# Fitting a nanobody to an Actinomycetota ferredoxin

The target was the ferredoxin subunit of a non-heme iron oxygenase from Actinomycetota, possibly just one domain of it. The site on it combined strands, loops and short helical stretches, and the binder was a 116-residue nanobody.

Target sequence: MGADQVERGDVVEVRVDGCQLAIVRTQGDAYFAMDALCTHGRANLAEGFVDGDEIECPKHNGRFNVATGEAVAHPAKVSVRTHPCQVRDGRVEVQL

Starting nanobody: EVQLVESGGGLVQAGGSLGLSCSASGLTVSEKINGWYRQAPGKQREFVARINSFGQTQYADTVKGRFTISRDNAKNTVYLQMNSLKPEDTAVYYCSSRSVGPDPYWGQGTLVTVSS

Predicted starting complex, target first:
Amino acid sequence: MGADQVERGDVVEVRVDGCQLAIVRTQGDAYFAMDALCTHGRANLAEGFVDGDEIECPKHNGRFNVATGEAVAHPAKVSVRTHPCQVRDGRVEVQL
Amino acid sequence: EVQLVESGGGLVQAGGSLGLSCSASGLTVSEKINGWYRQAPGKQREFVARINSFGQTQYADTVKGRFTISRDNAKNTVYLQMNSLKPEDTAVYYCSSRSVGPDPYWGQGTLVTVSS
Repeated sequence: MGADQVERGDVVEVRVDGCQLAIVRTQGDAYFAMDALCTHGRANLAEGFVDGDEIECPKHNGRFNVATGEAVAHPAKVSVRTHPCQVRDGRVEVQL
Repeated sequence: EVQLVESGGGLVQAGGSLGLSCSASGLTVSEKINGWYRQAPGKQREFVARINSFGQTQYADTVKGRFTISRDNAKNTVYLQMNSLKPEDTAVYYCSSRSVGPDPYWGQGTLVTVSS
């Protein structure tokens, strides 16, 4: 995907090889890739809200660090998998 | 064809209020992530407010407590109520609408000018 296809402070879903990934762009123009399905309730993080270094799950207000995937607030208890991610030639590249 | 049409922009005195509307056709706003963004001359477009399909809202820190995003599903319209306006709120305001994917729709923008 193109790097400008996600707004600063936002998140979008992409599908790569059948995997649903959430691509987060922070206000500081850093990009991160996570599994799109939240670890509880199977909510899609791409409908959630990016706040600083964290993303809030839309259904249960669980929060996760976008760089590490670690659960940082109740009710989330299990981390979300993250994937190495970089921007090259204006495109977001994710290592699965 | 999807269209988003902003309206309600204008000139307002500092401390005043203004309500913006984003009328949608070709999509259903209740099923989307809808947002308001703004761009002042010479600056990058910045996030103002967002409402997801669950009705949850998020605001930029610079507008929190002063602006309210809402929608009327029967009218297929998204609103931004702006209170306690400041000169730094002067910008062209754009509405957006998307599913979870990377392809948002954008309106043409409506100018809001806040005079001191």

Numbering runs sequentially along each chain and follows no antibody scheme. One side of the target site held Glu7 and a strand running through Asp10 to Glu13. The other held Ala46, Glu47, Phe49 and a loop containing Pro58.

All structures and effects described here were computed, and none came from experiment. Each mutant was built on the best design so far, called the baseline, and compared with it. Every swap refers to the binder.

## The acidic strand and its neighbours

Once P102Y/D103E was made, the predicted interaction with the target was severely undermined. In CDR3, Pro102 had rested against the target's Gln5 and Val12, while Asp103 hydrogen-bonded to Gln5. The mutant could not be placed reliably. Losing proline's rigidity may have unsettled the loop, though either swap could have been responsible.

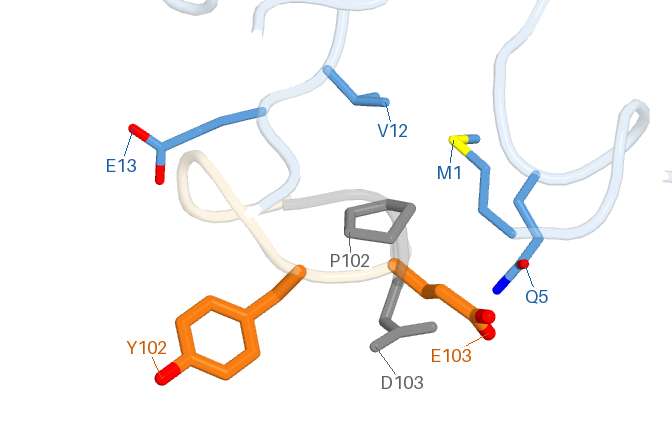
P102Y/D103E overlaid on the earlier pose near the target's Gln5 and Val12, with old side chains gray, new ones orange and target residues blue. Dashes in these pictures mark polar contacts in a single prediction; the text counts only contacts that most of the models share.

Modelled binding after Q58M/R98Q deteriorated sharply, and no dependable pose emerged. The binder's Gln58 had lain against the target's Phe49 and hydrogen-bonded to the Val50 backbone. Its Arg98 had made a salt bridge with Asp10 and a hydrogen bond to the Val11 backbone. Methionine lacks the amide and glutamine lacks the charge, so both swaps plausibly cost something.

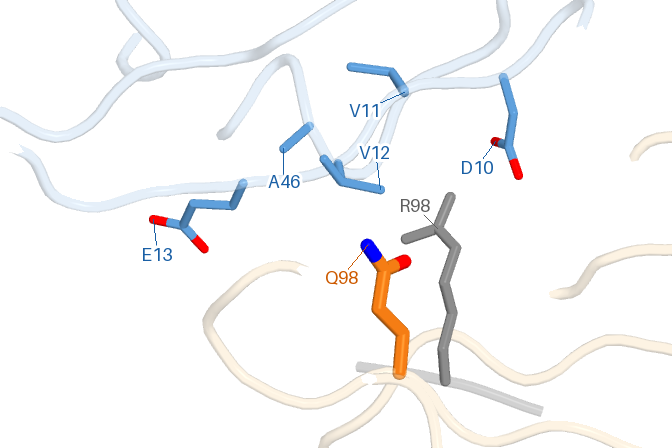
R98Q beside the target's Asp10, Val11 and Val12.

For R98S/P102R, the prediction was a loss relative to the baseline, with the binding geometry left uncertain. Serine is too short and neutral to reproduce Arg98's bridge to the target's Asp10. An arginine replacing Pro102, beside Gln5 and Val12, preserved the overall charge but apparently did not compensate.

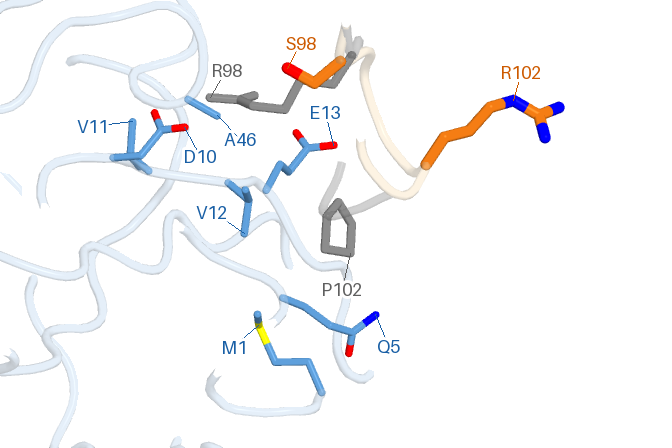
R98S/P102R overlaid on the earlier pose near the target's Gln5, Asp10 and Val12.

R50S/Q58M was expected to make the nanobody bind far worse. Arg50 in CDR2 had also formed a salt bridge with the target's Asp10 and leaned on Phe49. This mutant gave up that charge along with the Gln58 amide, and with no credible pose their contributions could not be separated.

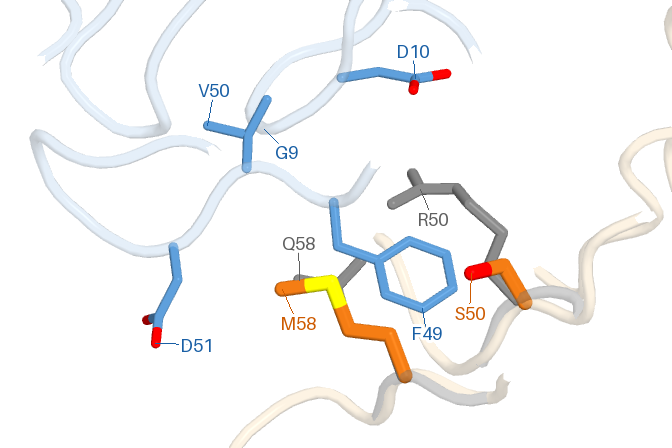
R50S/Q58M overlaid on the earlier pose near the target's Asp10, Phe49 and Val50.

## Between Asp10 and Glu47

With F54N/V100H in place, the predicted interaction stayed about as it was. Phe54 had covered the target's Glu47, Pro58 and Lys59, whereas the smaller asparagine only grazed Glu47 and Pro58. His100 kept valine's backbone hydrogen bond with Glu13 and added hydrogen bonds to Asn44 and Glu47. The binder's Arg98 also picked up contacts with Val12 and the Ala46 backbone. Gains and losses may have cancelled, and the baseline stood.

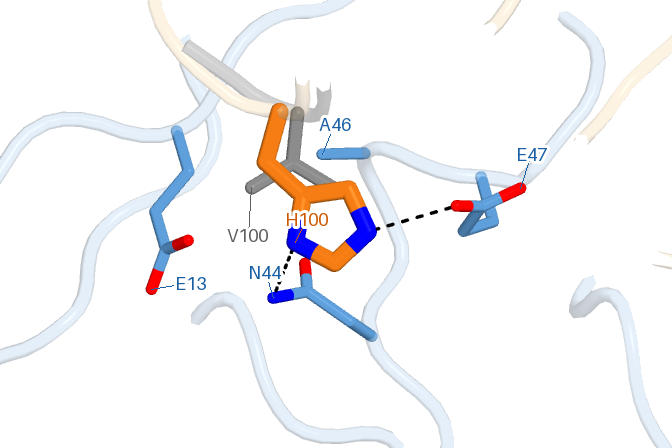
V100H among the target's Glu13, Asn44, Ala46 and Glu47.

Computed binding after R98H fell steeply, leaving no trustworthy pose. This single swap isolated position 98. Histidine is shorter than arginine and mostly uncharged at neutral pH, so it probably could not hold the target's Asp10 and the Val11 backbone together.

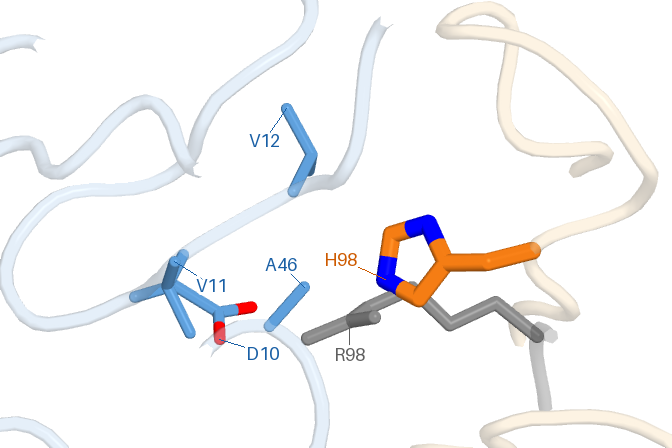
R98H next to the target's Asp10 and Val11.

The F54W/R98Y mutant came out with a large predicted loss and no settled position on the target. Tryptophan enlarged the ring that had faced Glu47, Pro58 and Lys59, while tyrosine removed a positive partner of the target's Asp10. Given the R98H result, losing arginine could have been enough, so little was learned about tryptophan.

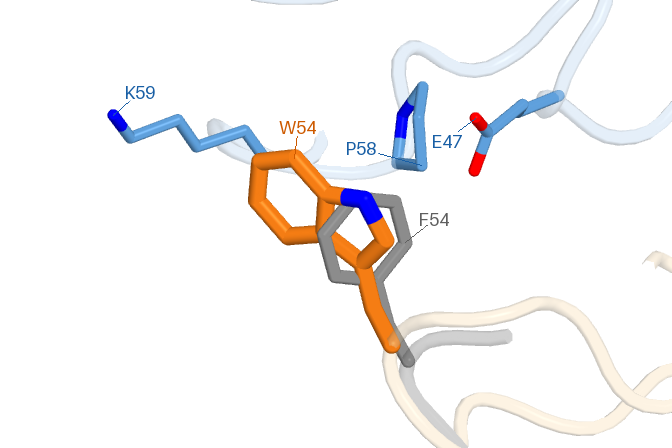
F54W against the target's Glu47, Pro58 and Lys59.

## The rim near Phe49 and Gln5

T57M left the nanobody binding about the same in the model. Threonine had scarcely reached the target's Phe49, and methionine did no more, so the extra hydrophobic length seemed to go unused.

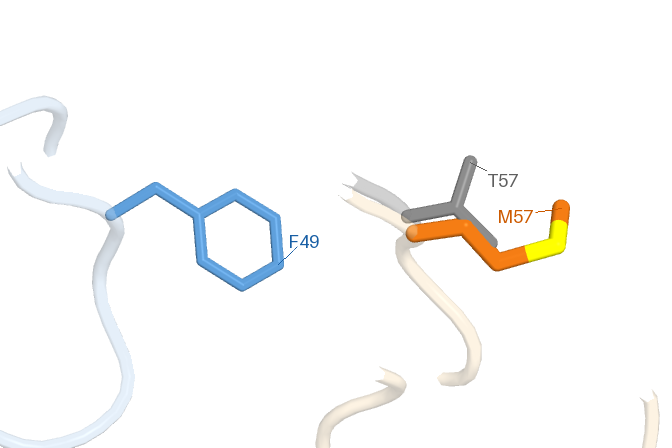
T57M near the target's Phe49.

Once T57R/D103Y was made, the computed interaction was likewise preserved. Arg57 remained on the fringe of the target's Phe49. Tyr103 gave up aspartate's hydrogen bond and only brushed Gln5, while the binder's Arg50 gained a hydrogen bond to the Gly9 backbone. The bond to Gln5 looked dispensable in this combination, and the starting design remained the baseline.

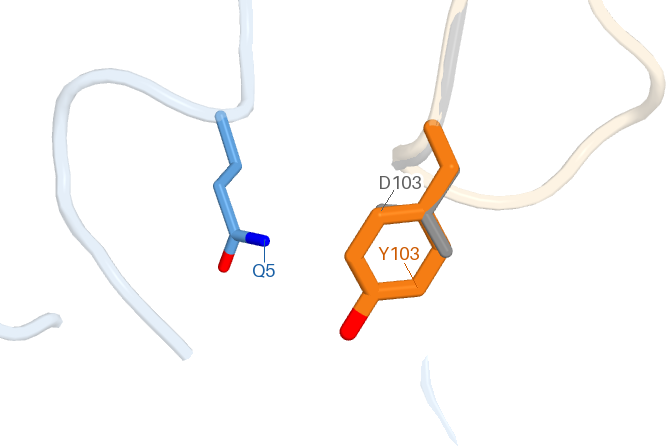
D103Y beside the target's Gln5.

## Around Glu47 and Pro58

Predicted binding after I33R improved. Ile33 in CDR1 had simply rested on the target's Glu47. Arginine reached Asp10 to form a salt bridge, hydrogen-bonded to the backbone of Ala46, Glu47 and Gly48, and lay against Phe49. Its long, positive, donor-rich side chain seemed well suited to this cluster of oxygens. Although the binder's Gln44 lost a hydrogen bond to the target's Arg8, the mutant became the baseline.

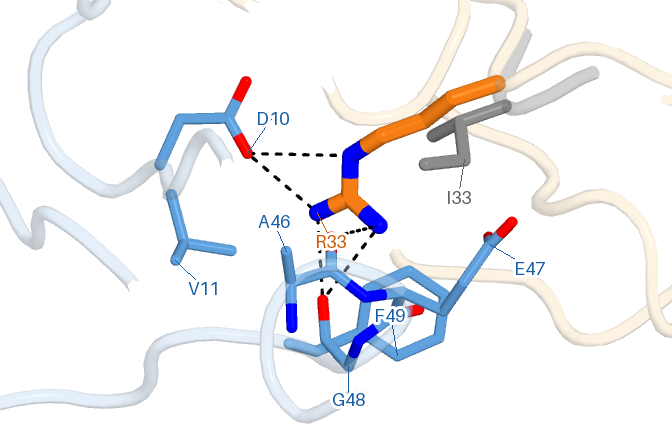
I33R among the target's Asp10, Ala46, Glu47, Gly48 and Phe49.

For F54Y/G101L, the computed result was a gain over that baseline. Tyr54 kept phenylalanine's contacts with the target's Glu47, Pro58 and Lys59. Gly101 had hardly met Val12 and Glu13, whereas leucine settled against Glu13. The added packing was a plausible explanation, but neither swap was tested alone, and both were carried forward.

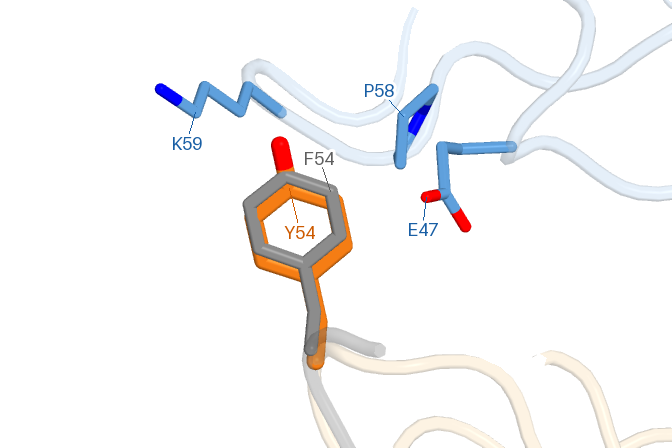
F54Y against the target's Glu47, Pro58 and Lys59.

R33H/L101R was predicted to make binding much worse. His33 contacted and hydrogen-bonded to the target's Glu47, but lost arginine's links to Asp10, the Gly48 backbone and Phe49. Arg101 gave up leucine's packing on Glu13 and sat close to the target's Arg15. Lost attraction and new repulsion may both have contributed, a reminder that an acidic surface can have basic neighbours.

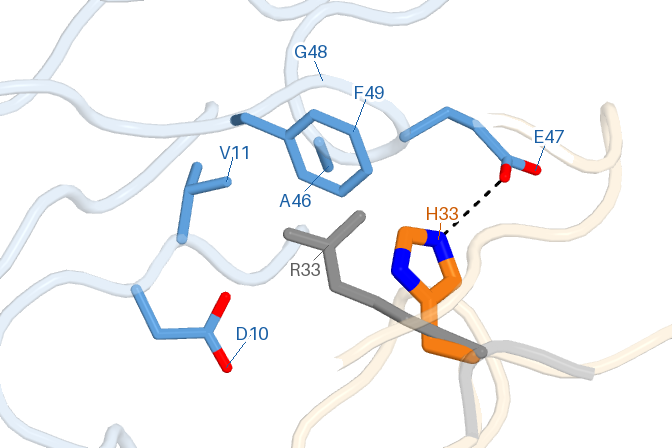
R33H beside the target's Asp10, Glu47, Gly48 and Phe49.

Once N52D/Q56Y was introduced, the modelled interaction was badly weakened and the pose became unreliable. Asn52 had hydrogen-bonded to the target's Glu47 backbone and touched Phe49. Gln56 had lain across Phe49 and Pro58, bonding to the proline's backbone. Aspartate would put a negative charge near Glu47, and tyrosine might not fit where glutamine had. Either could explain the drop.

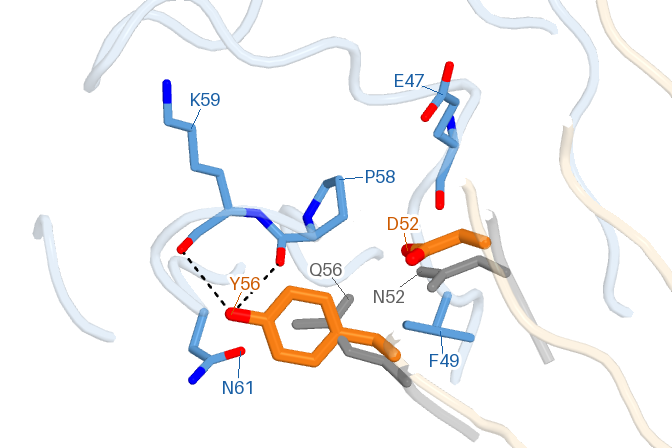
N52D/Q56Y near the target's Glu47, Phe49 and Pro58.

Expected binding after N52K/S53A also deteriorated greatly, without a convincing pose. Lysine replaced Asn52's compact amide at the target's Glu47 backbone, and alanine removed the hydroxyl that had linked Ser53 to Glu47. Mutants with either charge at position 52 had now fared poorly, hinting that asparagine's shape mattered, though each carried a second swap.

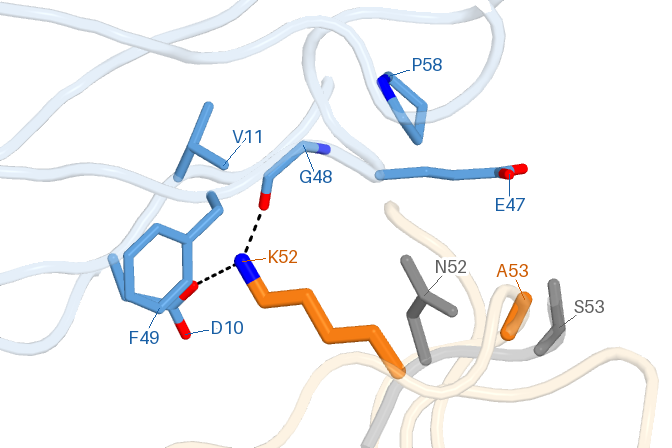
N52K/S53A near the target's Glu47, Gly48 and Phe49.

The E31R/S53R mutant showed a predicted gain and became the baseline. Position 31 had no persistent target contact before or after. Arg53 traded serine's hydrogen bond for packing against the target's Glu47, and the binder's Arg33 lost its contact with Phe49. These contacts did not explain the gain, though a more positive binder may have suited the acidic site at longer range.

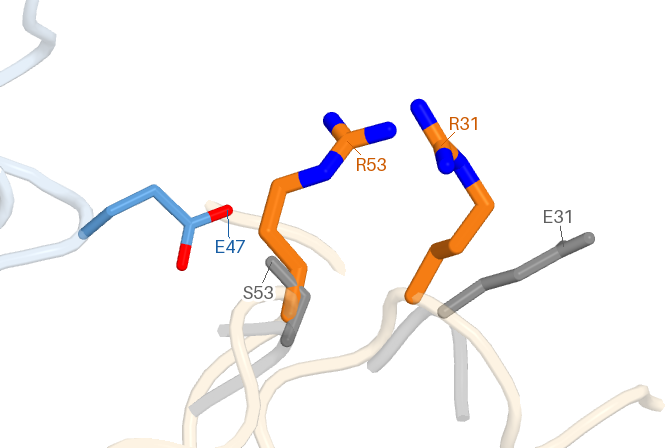
E31R/S53R, with the target's Glu47.

Y54T/Q56K made the nanobody bind worse in the model. Thr54 no longer held the target's Glu47, Pro58 or Lys59. Lys56 stayed on Phe49 but lost glutamine's packing and hydrogen bond at Pro58. A new salt bridge between the binder's Arg53 and Glu47 apparently could not make up for releasing that loop.

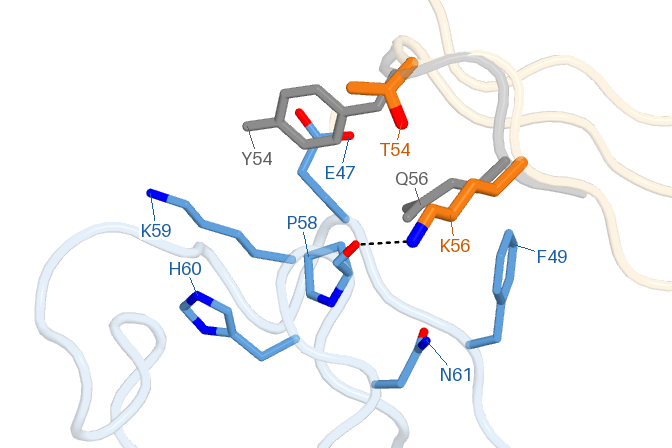
Y54T/Q56K near the target's Glu47, Phe49, Pro58 and Lys59.

## Asp10 and Phe49

Once R50S was made on its own, the predicted interaction was heavily undermined, and no reliable pose remained. Serine could offer neither Arg50's charge to the target's Asp10 nor its reach to Phe49. Arg33 and Arg98 were still available to Asp10, so the arginines did not appear interchangeable. This swap might also have sufficed to explain the earlier R50S/Q58M result.

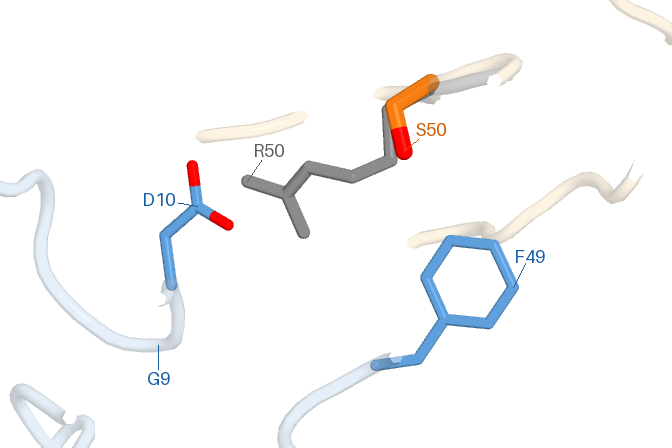
R50S overlaid on the earlier pose beside the target's Gly9, Asp10 and Phe49.

## The assembled interface

The best design overall carried E31R/I33R/S53R/F54Y/G101L. It was predicted to bind far better than the starting nanobody, and its interface was modelled with confidence.

Final nanobody: EVQLVESGGGLVQAGGSLGLSCSASGLTVSRKRNGWYRQAPGKQREFVARINRYGQTQYADTVKGRFTISRDNAKNTVYLQMNSLKPEDTAVYYCSSRSVLPDPYWGQGTLVTVSS

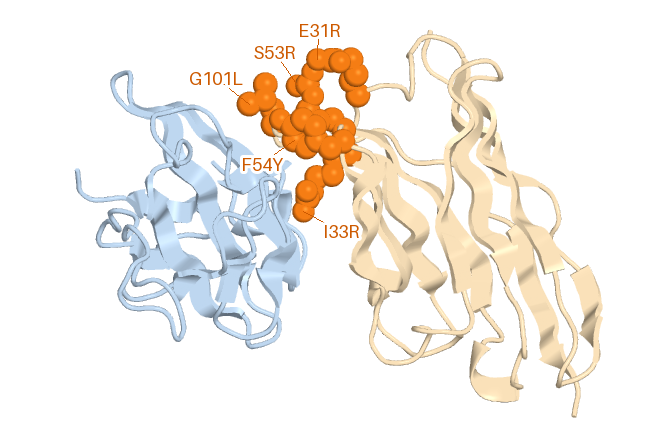
The final complex, with the target pale blue, the binder pale orange and side chains that differ from the start as orange spheres.

## What this target wants

The predictions favored arginines at binder positions 33, 50 and 98, all forming salt bridges with the target's Asp10 while also gripping nearby backbone or Phe49. Single swaps supported each of them, making this the firmest lesson.

Evidence elsewhere came from paired swaps. It favored the amides of Asn52, Gln56 and Gln58 around the target's Phe49, an aromatic ring at 54 against Pro58 and Lys59, and arginines at 31 and 53. In CDR3, it favored leucine at 101 against Glu13 and keeping Pro102 by Val12, while Val100 supplied a backbone hydrogen bond to Glu13. The framework's Tyr37, Arg45 and Trp106 engaged the target's Glu7 but were never varied. Positions 57 and 103 looked more forgiving.

The predictions argued against shortening or neutralizing the arginines around Asp10. More tentatively, they disfavored charging position 52, giving up the contacts with Pro58, or placing a positive side chain at 101 near the target's Arg15.